Shaping an antibody interface against a Helicobacter rhodanese domain

The site posed the problem of covering exposed greasy side chains while satisfying the polar groups around them. It lay on a rhodanese domain-containing protein from an unclassified Helicobacter, where a helix offered leucine, isoleucine and tyrosine, and nearby loops mixed another tyrosine with histidine, serine, amide and acidic side chains. The binder was an antibody Fv. All structures here were modelled, and every verdict on binding came from computation rather than experiment.

The target sequence was: MNKNTSPRAVNPKDLKKMIDNCILIDVRNKGYFLIDHLKDSINVESAKRIGYIAQENKDKKILLYCHSGTTAKNISDELANSGIDNVYYVNGSFSEIVKADVEIIYYNQEK

The starting design was: VH: QVQLQQSGPELEKPGASVKISCKASGYTFTGHIMNWVKQSHGKSLEWIGLIIPLFDYTSYNQKFRGKATLTVDKSSSTAYMDLLSLTSEDSAVYFCARLNTRSTSFDYWGSGTPVTVSS VL: DIELTQSPAIMSASPGEKVTMTCSASSSIYSLHWYQQKSGTSPKRWIYDTSKLASGVPGRFSGSGSGNSYSLTISSVEAEDDATYYCQQTYGFPWTFGSGTKVEIK

In silico complex, binder last:
Amino acid sequence: MNKNTSPRAVNPKDLKKMIDNCILIDVRNKGYFLIDHLKDSINVESAKRIGYIAQENKDKKILLYCHSGTTAKNISDELANSGIDNVYYVNGSFSEIVKADVEIIYYNQEK
Amino acid sequence: QVQLQQSGPELEKPGASVKISCKASGYTFTGHIMNWVKQSHGKSLEWIGLIIPLFDYTSYNQKFRGKATLTVDKSSSTAYMDLLSLTSEDSAVYFCARLNTRSTSFDYWGSGTPVTVSS
Amino acid sequence: DIELTQSPAIMSASPGEKVTMTCSASSSIYSLHWYQQKSGTSPKRWIYDTSKLASGVPGRFSGSGSGNSYSLTISSVEAEDDATYYCQQTYGFPWTFGSGTKVEIK
């Protein structure tokens, strides 16, 4: 089992089941968001702005993701320490998210 | 077949500017992200930045801010890089390179444009 | 900036020898790419996503690694492998390359 047992941690394996009931936020640099991102996610890098979104949507889960899960975890922890506890994070890498059978939007591919 | 045809060699004086072109063919130009890379005298490659044609979005290596400007002309499927205020340190071969967005790797490279700045 | 350190800078090998070169990242990354450049030509994508061979790359090439340590191996070198090999990370901006490993085939 993962050493990170935070109640706000989301295993990438569980992502498909949760994704439709969450506000999805990519906390990566905008350049990465434009290259690829989870379908229906928005790009917000600021913990302060994420806090405002979470407070305006108290009845919903906010789900953060990034490259490694580290930045997302740090933001979730920061907001929880300030009393905002509906901000969850994917405890895993973007590569693991891609493997989780979820839809990824890639920049305007030819396919 | 994918081709990235770059403009020919440039010989310039210090303080001048140069505009390098990279004409794409064999794929939908706006469907891929273009990168620029500097290679000086057998040294390692340096990433200059990228441009996303559909959004006119650029991201630069901080080292090249103020030195390089990336643009595109979508109607001619051509990417451009302007190098400003040339010095001898800008003497290098410059490549355009197409990003494969699924792997985030450079799957095709341009022919290279040598730029020489005389002292 | 994520620094990539390639080792060795230069190596010599005879046809049929196994060679291995390394690329070390200053912090953990999740994948690494390799490019082959022959003298006077443009780089070519060689190995991407750590271990996937680009189209047309001979099966004697392989890539491996994770975290901050990656390698490229040629199981039995051939004369056409005489080139410089560069590693690249695209995990964090600015994207960076290693300084290259020049392989000289005797």

Binder residues carry the prefix H: or L: for the heavy or light chain, and target residues carry none. Numbering runs sequentially along each chain, not by an antibody scheme. At the start, the heavy chain gathered around L34, I35 and Y107, while CDR-L3 hydrogen-bonded to Y32 and H67. Each trial was built on, and compared with, the best design so far, called the incumbent.

The first trial combined H:G31→L, H:R102→E and L:Y91→L, and was predicted to be severely harmful. H:G31 in CDR-H1 had grazed Y107, N108 and Q109, H:R102 in CDR-H3 had rested on Y106 near the like charge of K111, and L:Y91 in CDR-L3 had leaned on H67. The variant had no reliable placement on the target, and blame could not be assigned to any one change.

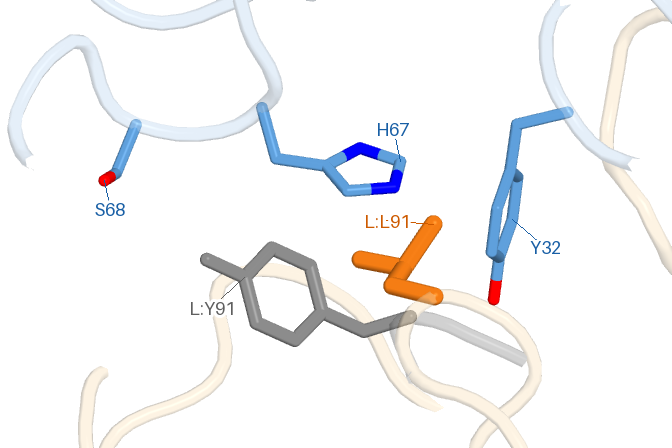
L:Y91→L near Y32, H67 and S68, with the variant laid onto the earlier pose and, as in all close-ups, the old side chain gray, the new one orange and target residues blue. These views use one predicted model apiece and draw its polar contacts as dashes; some don't hold up in repeat predictions, and the text doesn't count them.

Made alone, L:Y91→H was predicted to be harmless, though no improvement. Histidine gave up the tyrosine's packing against H67 but kept the hydrogen bonds from its backbone to Y32 and H67. Elsewhere, H:H32 and H:T101 came to touch Q109. The incumbent stayed.

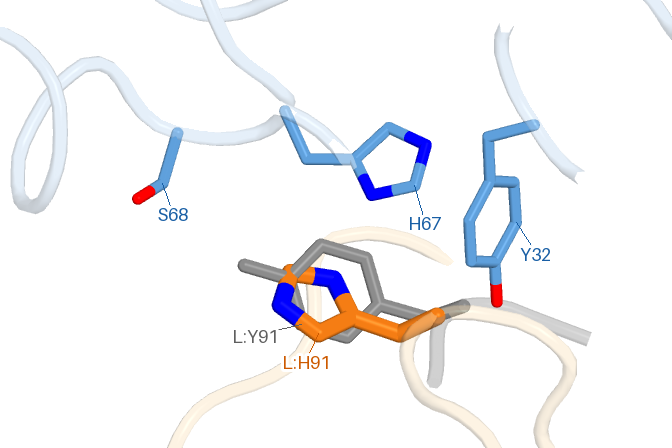
L:Y91→H beside Y32, H67 and S68.

L:Y91→E was likewise predicted to be harmless and was not adopted. The same backbone bonds survived, again without packing on H67. Since both a smaller ring and an acid were tolerated, this position probably contributed mainly through its main chain.

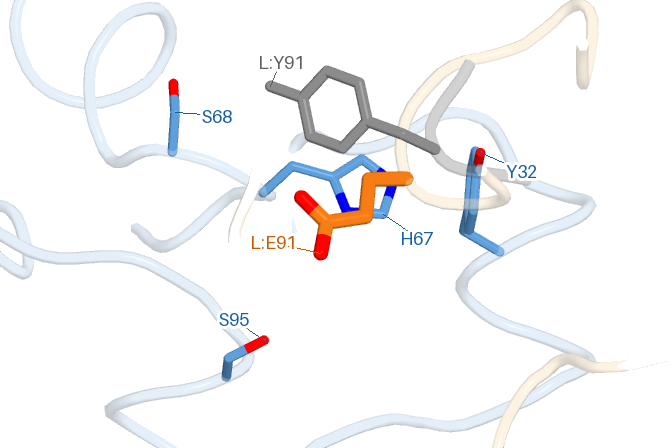
L:Y91→E with Y32, H67, S68 and S95.

Together, H:I52→F, H:L54→R and L:Y30→T were predicted to be helpful, and all were carried forward. In CDR-H2, the larger H:F52 kept the isoleucine's contacts with L34 and Y107 and also reached I35. H:R54 preserved the leucine's packing and backbone bond with Y107, and added a hydrogen bond to that residue's main chain. In CDR-L1, threonine gave up the tyrosine's contacts with S68 and S93 and only brushed H67. H:H32 and H:R102 also formed hydrogen bonds with N108. Fuller nonpolar cover and added polar bonds were plausible explanations, but no single change could take the credit.

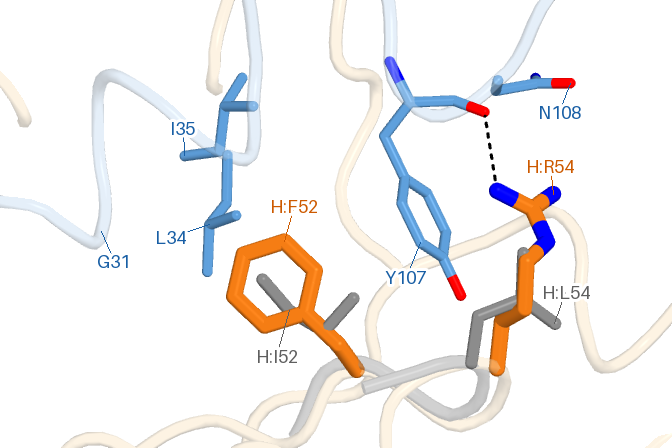
H:I52→F and H:L54→R among G31, L34, I35, Y107 and N108.

The next trial, L:F93→Y in CDR-L3, was predicted to be harmful. Both rings lay against N29, G31 and Y32, so the contacts did not explain the loss. The added hydroxyl may have been costly to strip of water.

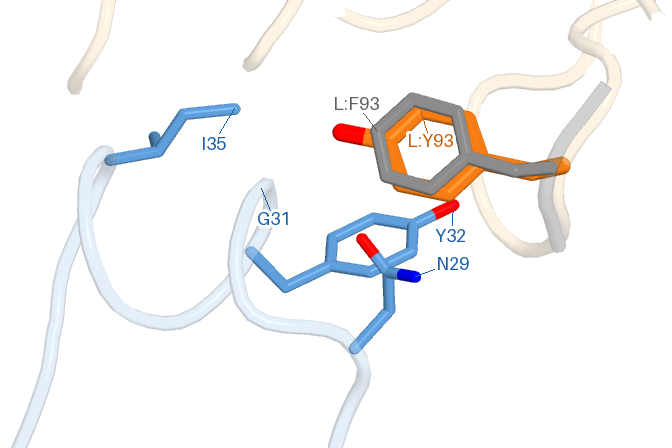
L:F93→Y with N29, G31, Y32 and I35.

L:F93→M was also predicted to be harmful. Methionine held on to Y32 but lost N29 and G31. A flat ring may cover the surface by a glycine better than a flexible chain can, and with tyrosine also disfavored, phenylalanine remained.

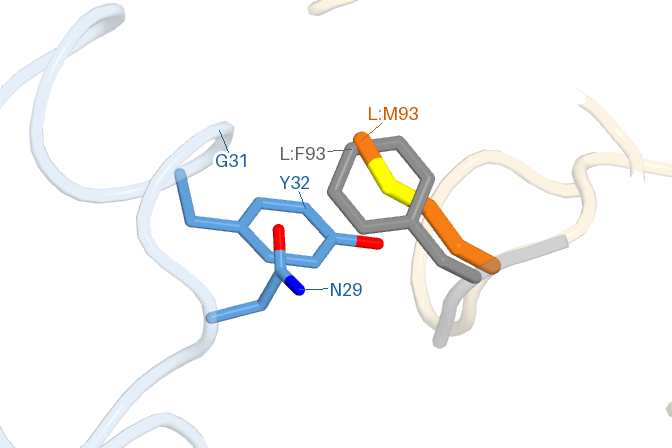
L:F93→M near N29, G31 and Y32.

L:T30→L was predicted to be helpful and gave a new incumbent. Where threonine had scarcely reached H67, leucine settled against both H67 and S68. Its longer nonpolar side chain probably filled a gap beside this loop, outweighing the loss of packing between L:W95 and Y32.

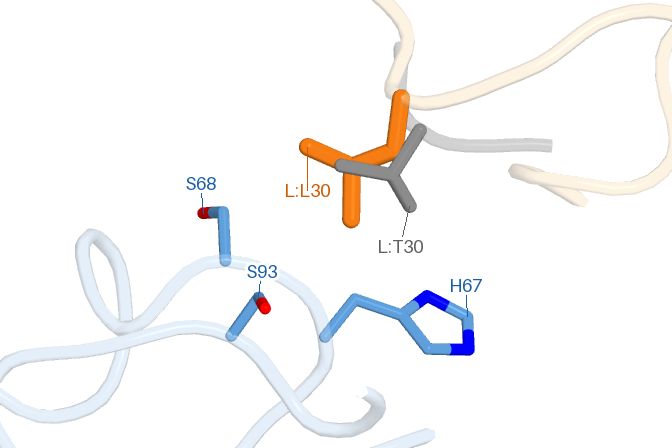
L:T30→L with H67, S68 and S93.

Changing CDR-H2 by H:F52→N, H:P53→S and H:F55→L was predicted to be very harmful. The phenylalanines had covered L34 and Y107, with H:F52 also on I35, while the proline had only skimmed Y107. The binder took a different pose, in which H:N52 hydrogen-bonded to E78 and S82, H:L55 met A47, K48 and E78, and H:S53 had no lasting partner. Losing the rings may have released the original site, although the loop's shape could also have suffered without proline.

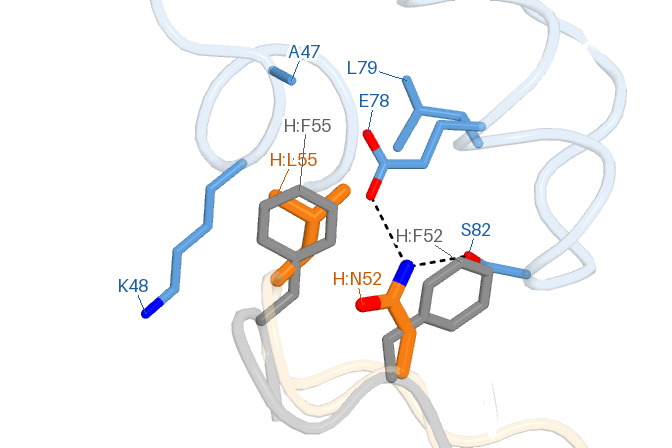
H:F52→N and H:F55→L near A47, K48, E78, L79 and S82, with the earlier binder laid onto the variant's pose.

The single change H:R102→A was predicted to be severely harmful. Arginine had lain along Y106 and hydrogen-bonded to the backbone of N108, and with alanine no dependable pose emerged. A long side chain ending in hydrogen-bond donors apparently anchored this edge of the site. Its removal might also have contributed to the result of the first trial.

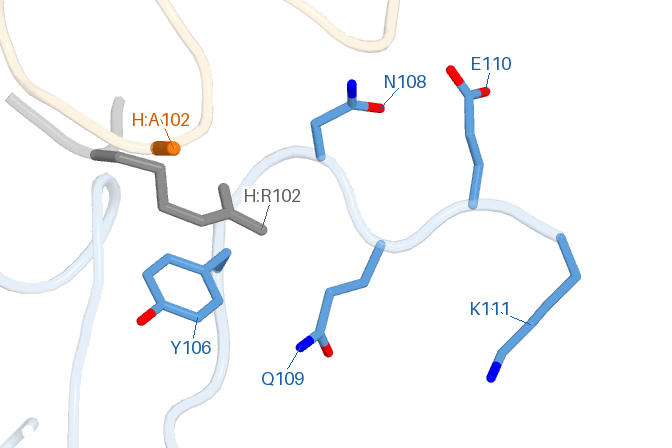
H:R102→A with Y106, N108, Q109, E110 and K111.

For H:F52→R, the predicted effect was strongly harmful. The contacts with L34, I35 and Y107 gave way to another pose, where arginine formed a salt bridge with D36 but sat near the like-charged R28. The nonpolar patch seemed a poor home for a charge, and the salt bridge did not compensate.

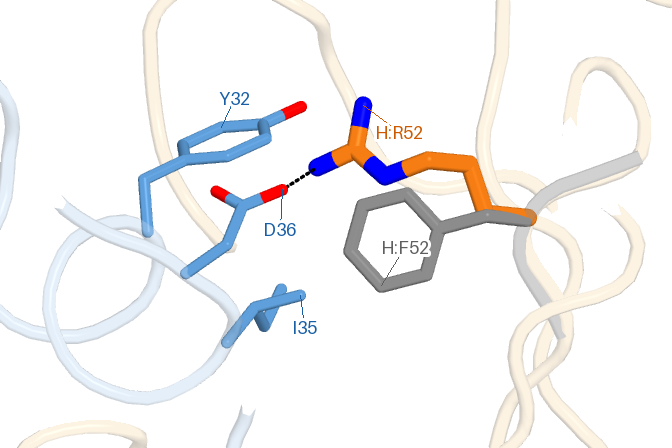
H:F52→R near Y32, I35 and D36, with the earlier binder laid onto the variant's pose.

A trial of H:F55→R, H:Y57→K and H:T101→F was predicted to be very harmful. H:F55 had packed against L34 and Y107, H:Y57 against K30 and L34, and H:T101 against I35. The variant could not be placed with confidence. Positive charges near L34 and K30, or crowding by the new ring, might have been responsible, but these effects were not separated.

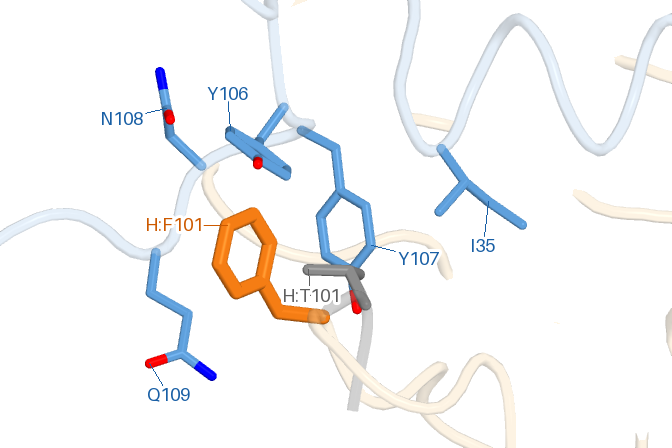
H:T101→F with I35, Y106, Y107, N108 and Q109.

H:T104→M in CDR-H3 was predicted to be helpful and was kept. Threonine had made only glancing contact with I35, whereas methionine reached both I35 and Y32. Packing around I35 was redistributed, as H:I33 joined and H:L99 and L:W95 withdrew. A long, pliable, nonpolar chain appeared to suit this face of the helix.

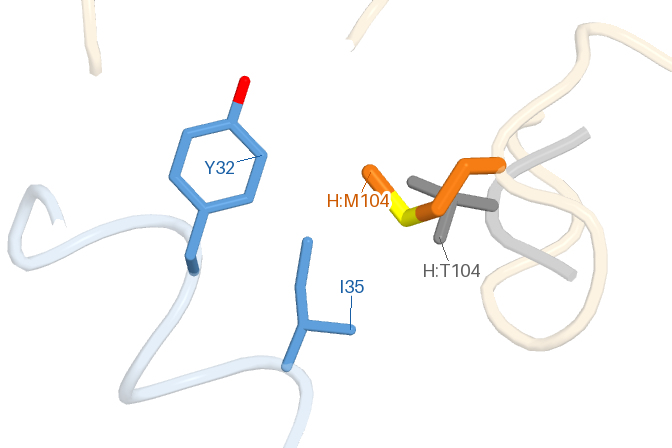
H:T104→M beside Y32 and I35.

H:F52→I, H:M104→R and L:L30→Y, made together, were predicted to be severely harmful. Isoleucine kept L34 and Y107 but lost I35. Arginine exchanged the methionine's packing for a salt bridge with D36, close to R28, and tyrosine lay on S93 and S95 instead of H67 and S68. The hydrogen bonds from H:H32 to N108, and from H:R54 and H:R102 to the target backbone, disappeared despite some gains nearby. Positions 52 and 30 had merely returned to their starting residues, which cast suspicion on the arginine without isolating it.

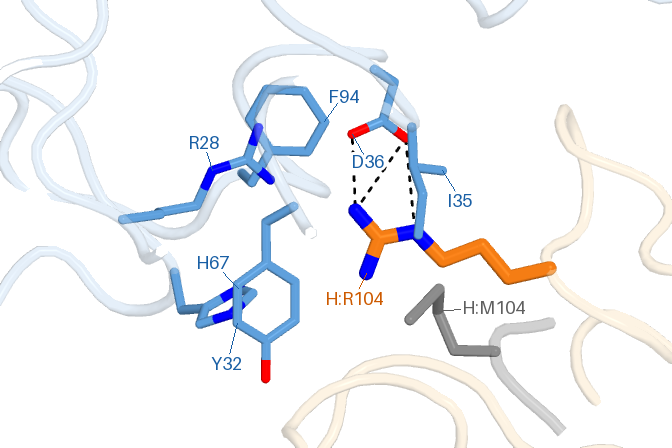
H:M104→R among R28, Y32, I35, D36, H67 and F94.

L:L30→M was predicted to be harmless, and leucine was retained. Methionine kept H67 and S68 and extended to S93 without evident benefit, suggesting that either side chain filled the useful space.

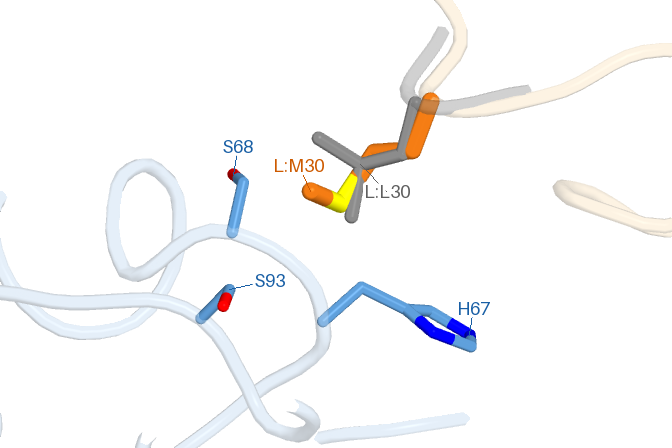
L:L30→M with H67, S68 and S93.

The combination of H:H32→T, H:R54→K and L:F93→Y was predicted to be strongly harmful. Threonine lost the histidine's hydrogen bond to N108 and only grazed that loop. Lysine kept its packing and its own backbone bond with Y107, but lacked the arginine's bond to the target main chain. L:Y93 again matched the phenylalanine's contacts. It had cost less when tried alone on an earlier incumbent, so the lost polar bonds probably added to the damage.

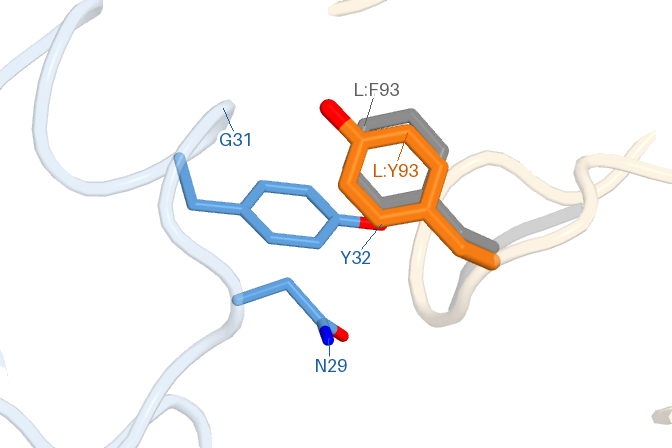
L:F93→Y beside N29, G31 and Y32.

The best design overall carried H:I52→F, H:L54→R, H:T104→M and L:Y30→L. Its modelled interface was confident, and it was predicted to bind far better than the start.

Its sequence was: VH: QVQLQQSGPELEKPGASVKISCKASGYTFTGHIMNWVKQSHGKSLEWIGLIFPRFDYTSYNQKFRGKATLTVDKSSSTAYMDLLSLTSEDSAVYFCARLNTRSMSFDYWGSGTPVTVSS VL: DIELTQSPAIMSASPGEKVTMTCSASSSILSLHWYQQKSGTSPKRWIYDTSKLASGVPGRFSGSGSGNSYSLTISSVEAEDDATYYCQQTYGFPWTFGSGTKVEIK

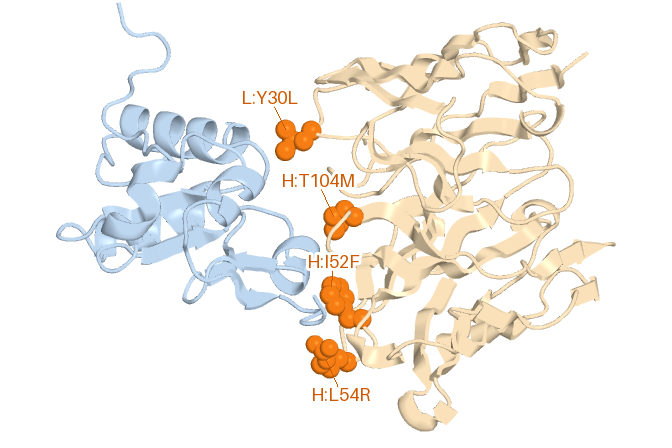
The whole final complex, with the target pale blue, the binder pale orange and side chains differing from the start as orange spheres.

The predictions favored nonpolar cover of Y32, L34, I35 and Y107, supplied by phenylalanine at H:52 and methionine at H:104, with the rings of H:F55 and H:Y57 alongside. They favored phenylalanine over tyrosine or methionine at L:93, and leucine or methionine at L:30 against H67 and S68. At the polar edge, from Y106 to E110, arginine at H:102 had the clearest support, while H:R54 and H:H32 were supported only by combined changes. CDR-L3 supplied backbone bonds to Y32 and H67, and L:91 tolerated histidine or glutamate. The predictions argued against truncating H:R102, stripping CDR-H2 of its rings, or trading packing on the helix for a salt bridge to D36.